Designing a minibinder against ApaG

Our target is the Co2+/Mg2+ efflux protein ApaG, from Gammaproteobacteria.

Target sequence: MQLSNLISVQVNSNFIEQREADNQTLYVFGYHITIVNNSNEPVQLLRRHWLITDSDGNQSEVEGEGVVGLQPTIEANGEFQYSSGSTFKTQVGTMQGKFMMVDATGQPFDVAIEPFLLADSTMIH

Starting binder sequence: MSELEKLITKIIEDKILDLLFGEDADEEAKEFAKKPGVLIFDYQYDPENGTAKVDLINENGQLKIIIKI

Modelled complex:
């Protein structure tokens, strides 16, 4: 079984606010990420990659080193949590991507982040 | 998440949004936020120092800041 199958990524999202800035409407969403290491070895998160799609069909890719200024080591059977937010020019969008990690020997592997919806809950029926 | 954690989260989010878009905006953060595309802001509270570490990220780069809570 691949190590990536033992790393679970849970995302809980919420709408924060609509805001006017520079004659443009922005929609701000929050999301809380929990990464659970169900394996018997430590893993280290090095980078993340996001594919972001808005409701106008525009896509962007965002890549960064670490999360929250850290490249955390997630101990065997441990977890790591952090909070994030994003600003969109549309009322609905999606995010998906991956965490790029290394195992205990420094071997790289990717963990998928399944697509999740960002929307004001009053717009979803 | 506890009620206290939810309150701290909201305080941090409000401070970040004020830094980016508010009357007390930080000029470097504000200019970073004006770049095209989706802006991502990661944060984590540091209770030992009473601060939050914040990463701002877009297609063009990453900006790290620390805010006082």
């Amino acid at each position: 079984m691949q190590l990536s199958n033992l790393i679970s990524v849970q995302v809980n999202s919420n709408f924060i606010e609509q805001r006017e800035a520079d004659n443009q409407t922005l929609y701000v969403f929050g999301y809380h990420i929990t990464i659970v290491n169900n394996s018997n070895e430590p893993v280290q998160l090095l980078r993340r990659h996001w594919l972001i799609t808005d409701s106008d069909g525009n896509q962007s890719e965002v890549e960064g080193e670490g999360v929250v200024g850290l490249q955390p080591t997630i101990e065997a059977n441990g977890e790591f949590q952090y909070s994030s937010g994003s600003t969109f020019k549309t009322q609905v969008g999606t995010m998906q991507g991956k965490f790029m990690m290394v195992d205990a020997t420094g071997q790289p592997f990717d963990v998928a982040i399944e697509p999740f919806l960002l929307a004001d809950s009053t717009m979803i029926h | 998440m506890s009620e206290l954690e939810k309150l701290i989260t909201k305080i941090i989010e409000d401070k970040i949004l004020d830094l980016l878009f508010g009357e007390d905006a930080d000029e470097e953060a504000k200019e970073f936020a004006k770049k095209p595309g989706v802006l991502i802001f990661d944060y984590q509270y540091d209770p030992e120092n009473g601060t939050a570490k914040v990463d701002l990220i877009n297609e063009n780069g990453q900006l790290k800041i620390i805010i006082k809570i």

Every structure and binding effect described here is computed, and none has been measured.

Round 1. We begin with Leu17→Asp/Tyr43→Thr, which ranks far worse than the starting design. Binder Leu17 originally rests against target Glu17 and Val28, while binder Tyr43 lies over target Ser83 and Ser84. The variant cannot be placed reliably, so we can only suspect that an acid near target Glu17, or the missing ring, is costly. The starting design remains the current lead.

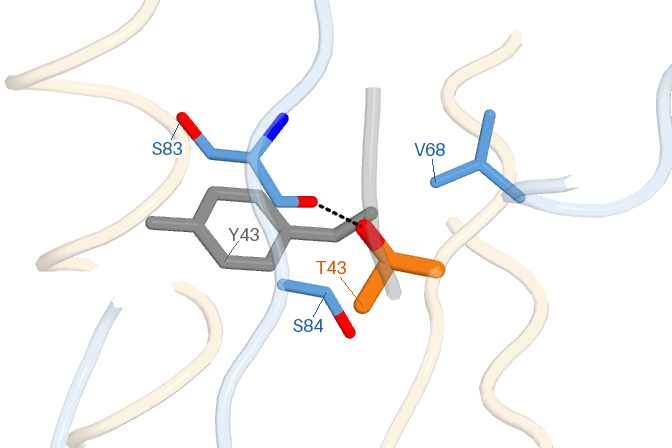
Tyr43→Thr, with the old side chain in gray, the new one in orange, and target Val68, Ser83 and Ser84 in blue. Each close-up shows one of several predicted models, with close polar atoms joined by dashes; the text counts only contacts that most of the models share.

Round 2. Leu39→Phe/Asp42→Ser is strongly disfavored by the calculation. Binder Phe39 keeps the backbone pairing with target Thr87. Serine at 42 still hydrogen-bonds to target Ser84, but offers target Arg48 only a hydrogen bond where aspartate made a salt bridge. The lost charge may matter, though we cannot separate the edits.

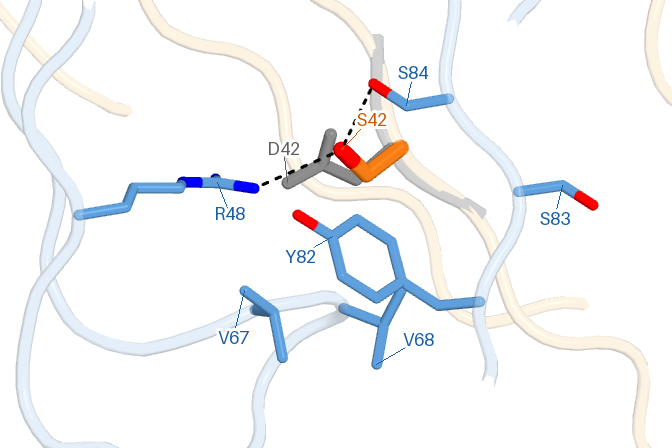
Asp42→Ser among target Arg48, Val68, Tyr82 and Ser84.

Round 3. With Asp18→Val/Leu39→Phe, predicted affinity is much lower. Binder Asp18 only grazes target Arg19, and valine makes no lasting contact. Binder Phe39 again leans on target Thr87, which binder Phe21 now leaves. These modest changes do not explain so large a drop.

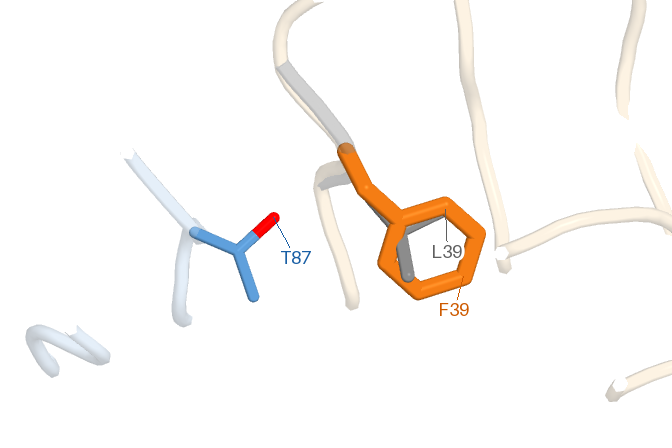
Leu39→Phe beside target Thr87.

Round 4. Next comes Phe41→Pro/Gln62→Asn, expected to be a far weaker binder. In the current lead, Gln62 hydrogen-bonds to the backbone of target Glu65, and Phe41 pairs its backbone with target Gly85. No dependable arrangement emerges for the variant, but proline lacks an amide hydrogen and would plausibly disrupt that strand pairing.

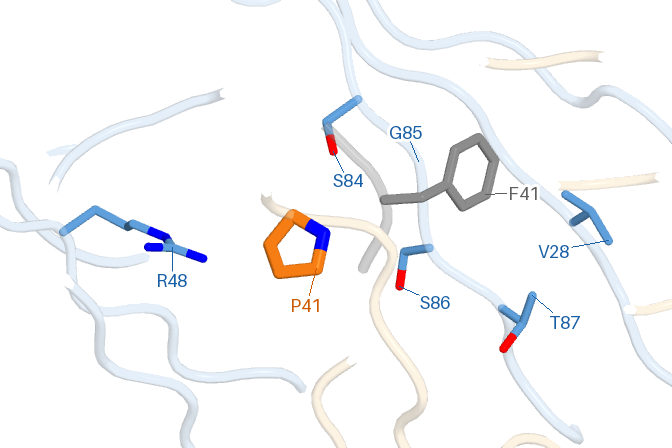
Phe41→Pro with target Val28, Ser84, Gly85 and Ser86.

Round 5. Asp18→Glu/Phe21→Asp ranks worse. Binder Glu18 finds no regular partner. The ring of binder Phe21 covers target Arg19, Leu26 and Thr87, and aspartate trades all of that for a salt bridge to the same arginine. An ion pair here may not repay the lost nonpolar contact.

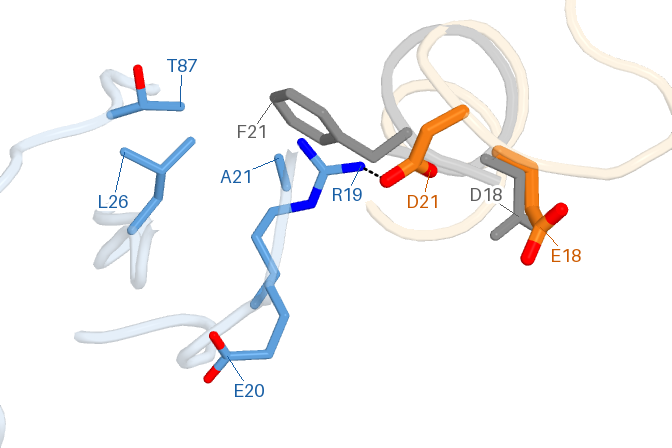
Asp18→Glu/Phe21→Asp near target Arg19, Leu26 and Thr87.

Round 6. For Ile40→Leu/Phe41→Tyr, predicted affinity is far lower. Binder Leu40 retains the isoleucine's hydrophobic neighbors, target Trp50, Ile52, Val62 and Met95, and binder Tyr41 reproduces the phenylalanine's contacts. Binder Tyr43 slips off target Ser84, but the contacts leave most of this penalty unexplained.

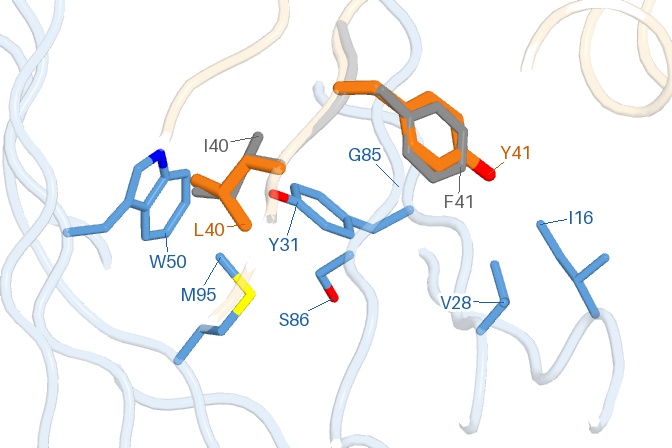
Ile40→Leu/Phe41→Tyr among target Val28, Trp50, Gly85 and Met95.

Round 7. Phe21→Tyr/Asp42→Glu is heavily disfavored, and the calculation settles on no trustworthy complex. The edits add a hydroxyl to the ring beside target Leu26 and lengthen the acid that bridges to target Arg48. Perhaps one of these sites needs an exact fit as well as suitable chemistry.

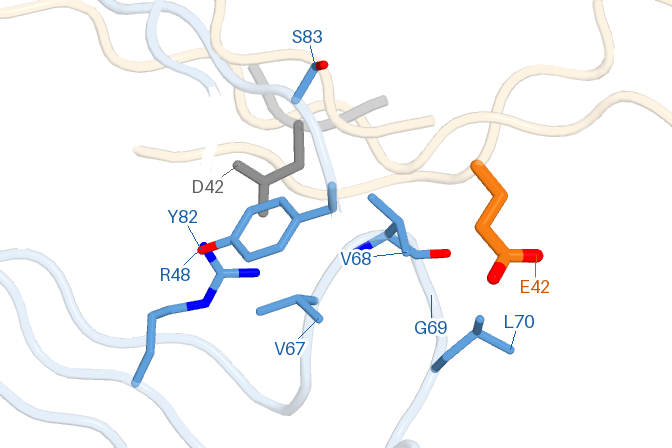
Asp42→Glu laid onto the earlier design's pose, near target Arg48, Val68 and Tyr82.

Round 8. Thr9→Ile/Asp55→Tyr ranks better. On the binder's helix, Ile9 reaches target Ile16, where threonine had no lasting partner. On its second strand, Tyr55 lies against the target loop at Val68 and Gly69, replacing the aspartate's hydrogen bonds to that backbone. Binder Met1 and Lys6 also gain contacts, while Glu13 and Leu17 lose some. Added nonpolar contact at either edited site may explain the gain, and both edits enter the current lead.

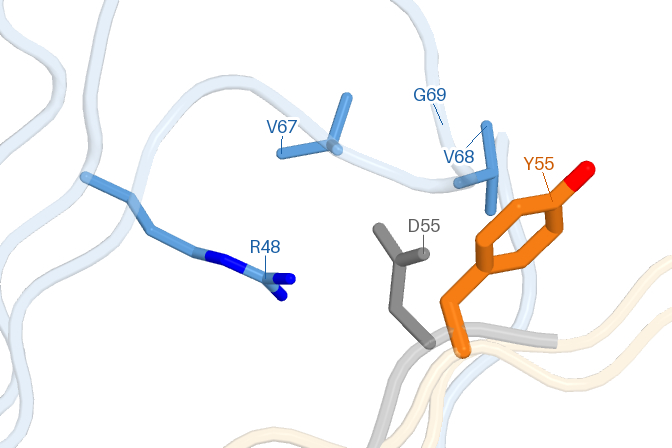
Asp55→Tyr beside target Arg48, Val68 and Gly69.

Round 9. Glu5→Lys/Val38→Ile is expected to bind much more weakly than the current lead. Binder Lys5 gains a hydrogen bond to target Gln81. In the binder's loop, Val38 touches target Ile52 and Phe88, but isoleucine keeps only the former. The binder also shifts, and its Met1 and Lys6 give up their recent gains, which may outweigh the new bond.

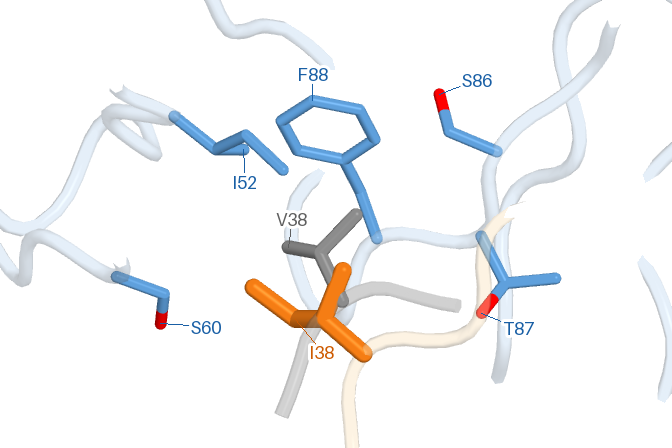
Val38→Ile near target Ile52, Ser60 and Phe88.

Round 10. Now Asp42→Tyr/Tyr55→Leu, which ranks far worse. Binder Tyr42 hydrogen-bonds to target Arg48 and Trp50 but cannot form the salt bridge. Binder Leu55 holds target Val68 without reaching Gly69, and the binder moves. As in round 2, a neutral hydrogen bond looks like a poor substitute for the charged pair.

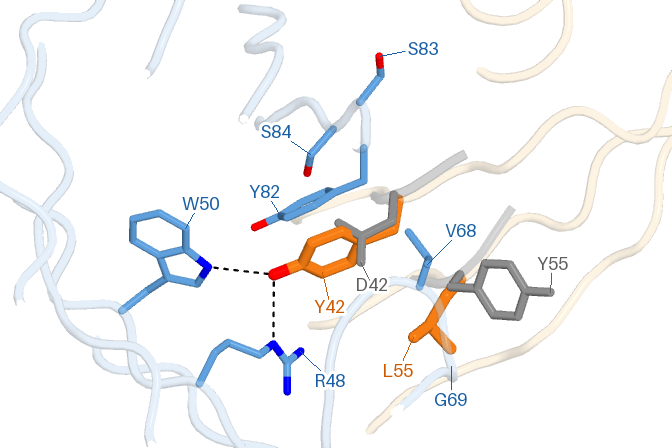
Asp42→Tyr/Tyr55→Leu with target Arg48, Trp50, Val68 and Gly69.

Round 11. Lys6→Met/Phe41→Thr gives much lower predicted affinity. Binder Met6 only brushes target Ile16, on which the lysine rested. In a shifted complex, binder Thr41 meets target Ile52 and Ser86 and loses the backbone hydrogen bonds to target Ser84 and Gly85. Disturbed strand pairing is a likely contributor.

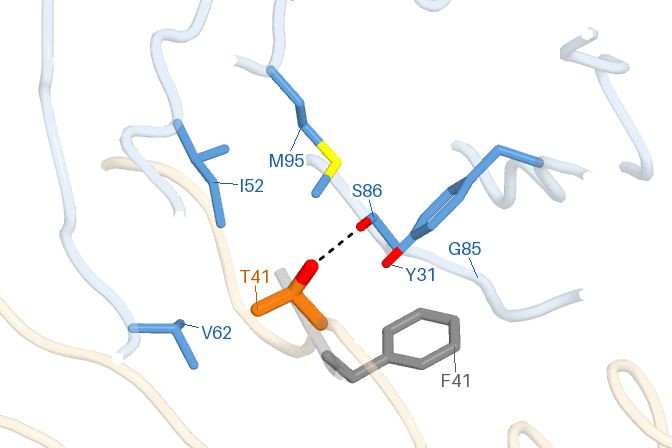
Phe41→Thr near target Ile52, Gly85 and Ser86, with the old binder laid onto the new pose.

Round 12. Phe21→Leu/Val38→Ser is disfavored. Binder position 21 exchanges target Asp22 for Arg19 and Leu26. Binder Ser38 hydrogen-bonds to target Ser60 but abandons target Ile52 and Phe88. That lost nonpolar contact, or the accompanying displacement of the binder, could account for the decline.

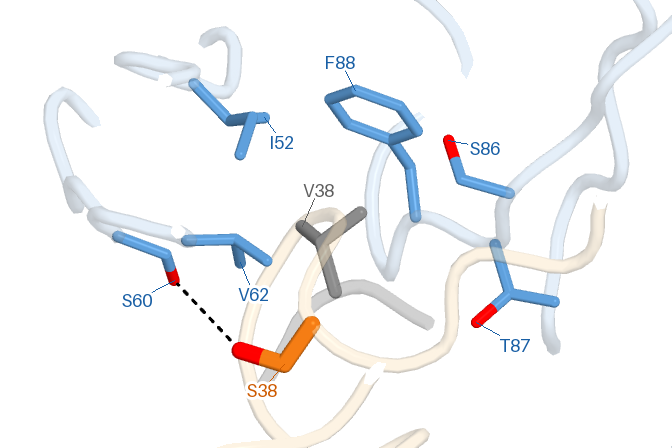
Val38→Ser among target Ile52, Ser60 and Phe88.

Round 13. Glu13→Ala/Val38→Asn is favored by the calculation. Binder Ala13 keeps the glutamate's contact with target Val28, though not with Arg19, and binder Lys10 gains a salt bridge to target Glu17. Binder Asn38 leaves target Phe88 but stays against Ile52, adding hydrogen bonds to target Ser60 and the Thr87 backbone. Asparagine may suit this partly polar site, although either edit could be responsible. Both join the current lead.

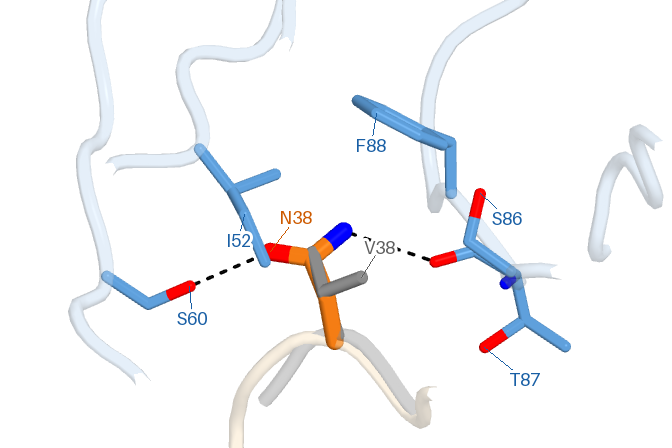
Val38→Asn among target Ile52, Ser60 and Thr87.

Round 14. Phe41→Lys/Asn58→Arg ranks far below the current lead. Binder position 58 goes from a glancing contact with target Val62 to nothing persistent. Binder Lys41 ends up by target Ile52 in a rearranged complex, without the backbone bonds to target Ser84 and Gly85. As with threonine, this suggests that the phenylalanine ring helps hold the strand in place.

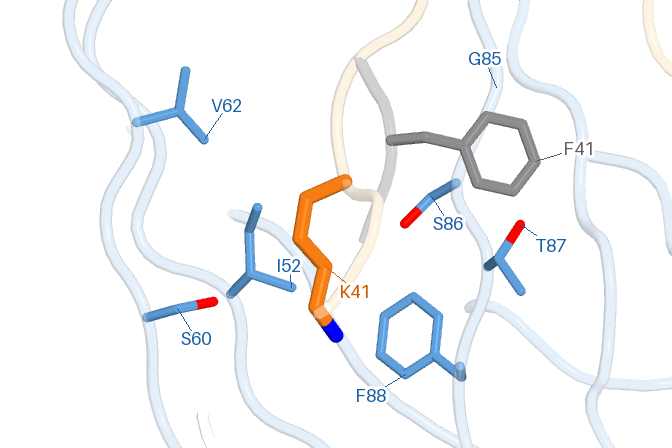
Phe41→Lys near target Ile52, Gly85 and Ser86, with the old binder laid onto the new pose.

Round 15. With Asn38→Tyr/Tyr43→Ser, we expect a much weaker binder. Binder Tyr38 reaches target Asp54 but forfeits the asparagine's hydrogen bonds. Binder Ser43 hardly meets target Ser83, with which the tyrosine paired its backbone. Both ends of the binder's first strand appear to loosen.

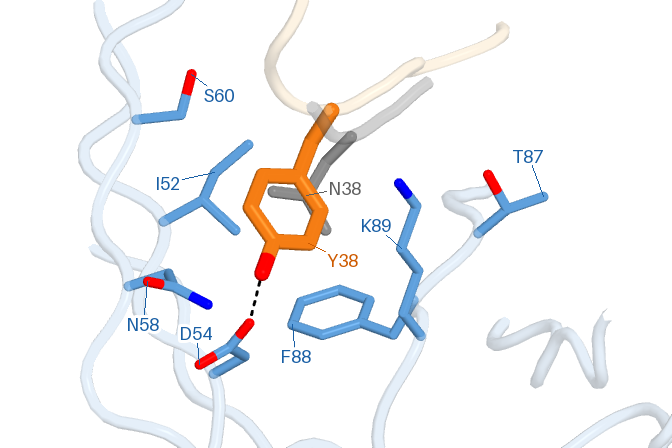
Asn38→Tyr with target Ile52, Asp54, Ser60 and Thr87.

Round 16. Leu17→Val/Ile40→Ala is strongly disfavored. Binder Val17 still touches target Arg19 and Ala21 but falls short of Leu26. Binder Ile40 nestles among target Ile52, Val62, Ser86 and Met95, whereas alanine only skims that patch. The smaller side chains probably leave hydrophobic surface uncovered.

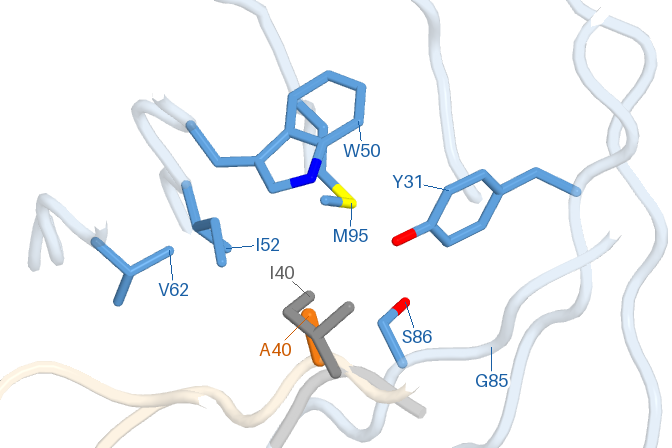
Ile40→Ala among target Ile52, Val62, Ser86 and Met95.

Round 17. Gln44→Ile/Ile57→Met leaves predicted affinity about the same. Either residue at binder position 44 rests on target Val68. Binder Met57 keeps target Val62 and adds Arg48 and Gly64, while binder Ile40 loses target Ile52. These changes may cancel, and neither edit is kept.

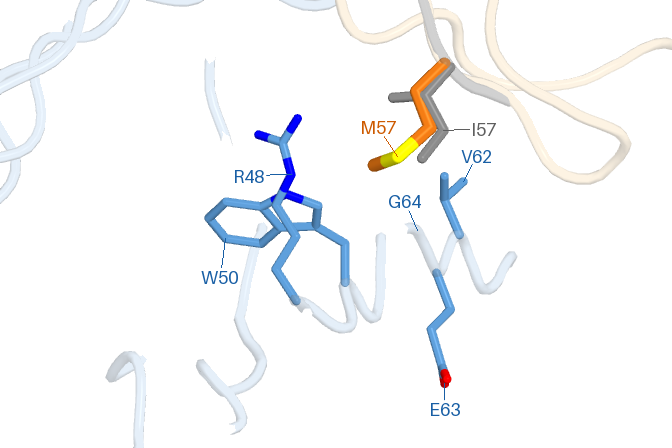
Ile57→Met near target Arg48, Val62 and Gly64.

Round 18. Lys10→Arg/Gln62→Asn ranks about level with the current lead, which stays in place. Arginine preserves the salt bridge to target Glu17 and also touches target Ile16. Binder Gln62 is only marginally engaged, so asparagine presumably loses little by making no regular contact.

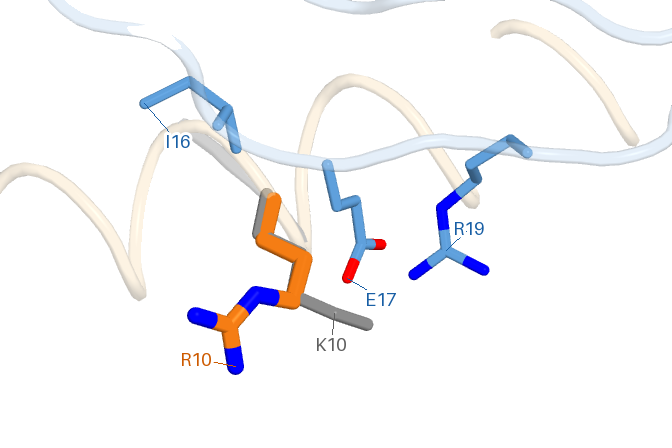
Lys10→Arg beside target Ile16, Glu17 and Arg19.

Round 19. For Lys10→Leu/Ile40→Lys, predicted affinity is lower. Binder Leu10 lies along target Ile16, Glu17 and Arg19, without the salt bridge. Binder Lys40 hydrogen-bonds to target Tyr31 and Ser84, but brings a charge among target Trp50, Ile52 and Met95. Stripping water from that charge may be costly, and binder Asn38 loses its hydrogen bonds too.

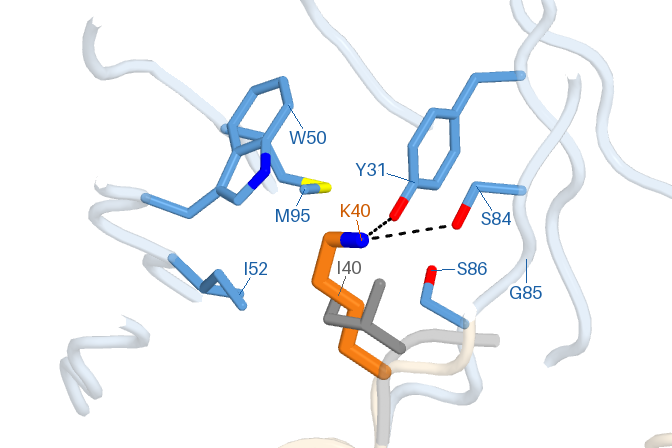
Ile40→Lys among target Tyr31, Trp50, Ser84 and Met95.

The best design overall is the one from round 13, carrying Thr9→Ile/Glu13→Ala/Val38→Asn/Asp55→Tyr. It ranks far better than the start, and its interface is predicted with confidence.

Final binder sequence: MSELEKLIIKIIADKILDLLFGEDADEEAKEFAKKPGNLIFDYQYDPENGTAKVYLINENGQLKIIIKI

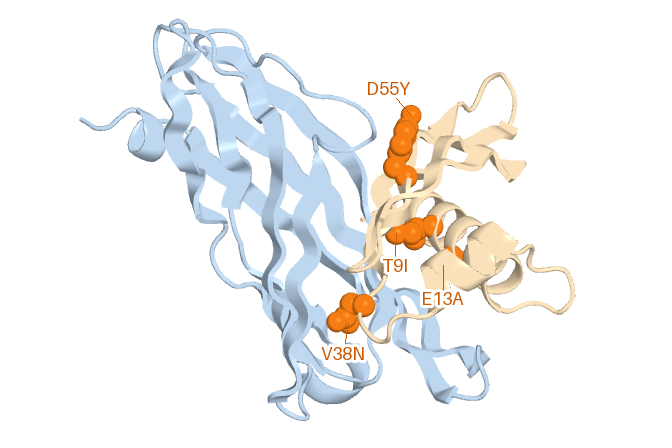
The whole final complex, with the target in pale blue, the binder in pale orange, and side chains that differ from the start as orange spheres.

So what does ApaG want from a binder? Because the edits come in pairs, preferences at single positions are inferences. The predictions favor a strand, binder residues 39 to 43, whose backbone pairs with target Thr87, Gly85 and Ser83. Along it they favor leucine over phenylalanine at 39, isoleucine at 40 for the hydrophobic patch, phenylalanine at 41, aspartate at 42 for target Arg48, and tyrosine at 43.

Around that strand, they favor asparagine at binder position 38, combining packing with hydrogen bonds, and tyrosine at 55 against the target's Val68 loop. On the binder's helix, the preferred pattern is nonpolar residues at 9, 13, 17 and 21, with lysine or arginine at 10 facing target Glu17. Binder positions 44, 57 and 62 seem more tolerant.

The predictions argue against shrinking or charging the binder's Leu17 and Ile40, removing its rings at 41 and 43, and neutralizing or lengthening its Asp42. Even conservative edits on the pairing strand occur in strongly disfavored designs, and a new hydrogen bond is no guarantee of higher predicted affinity when existing contacts are lost.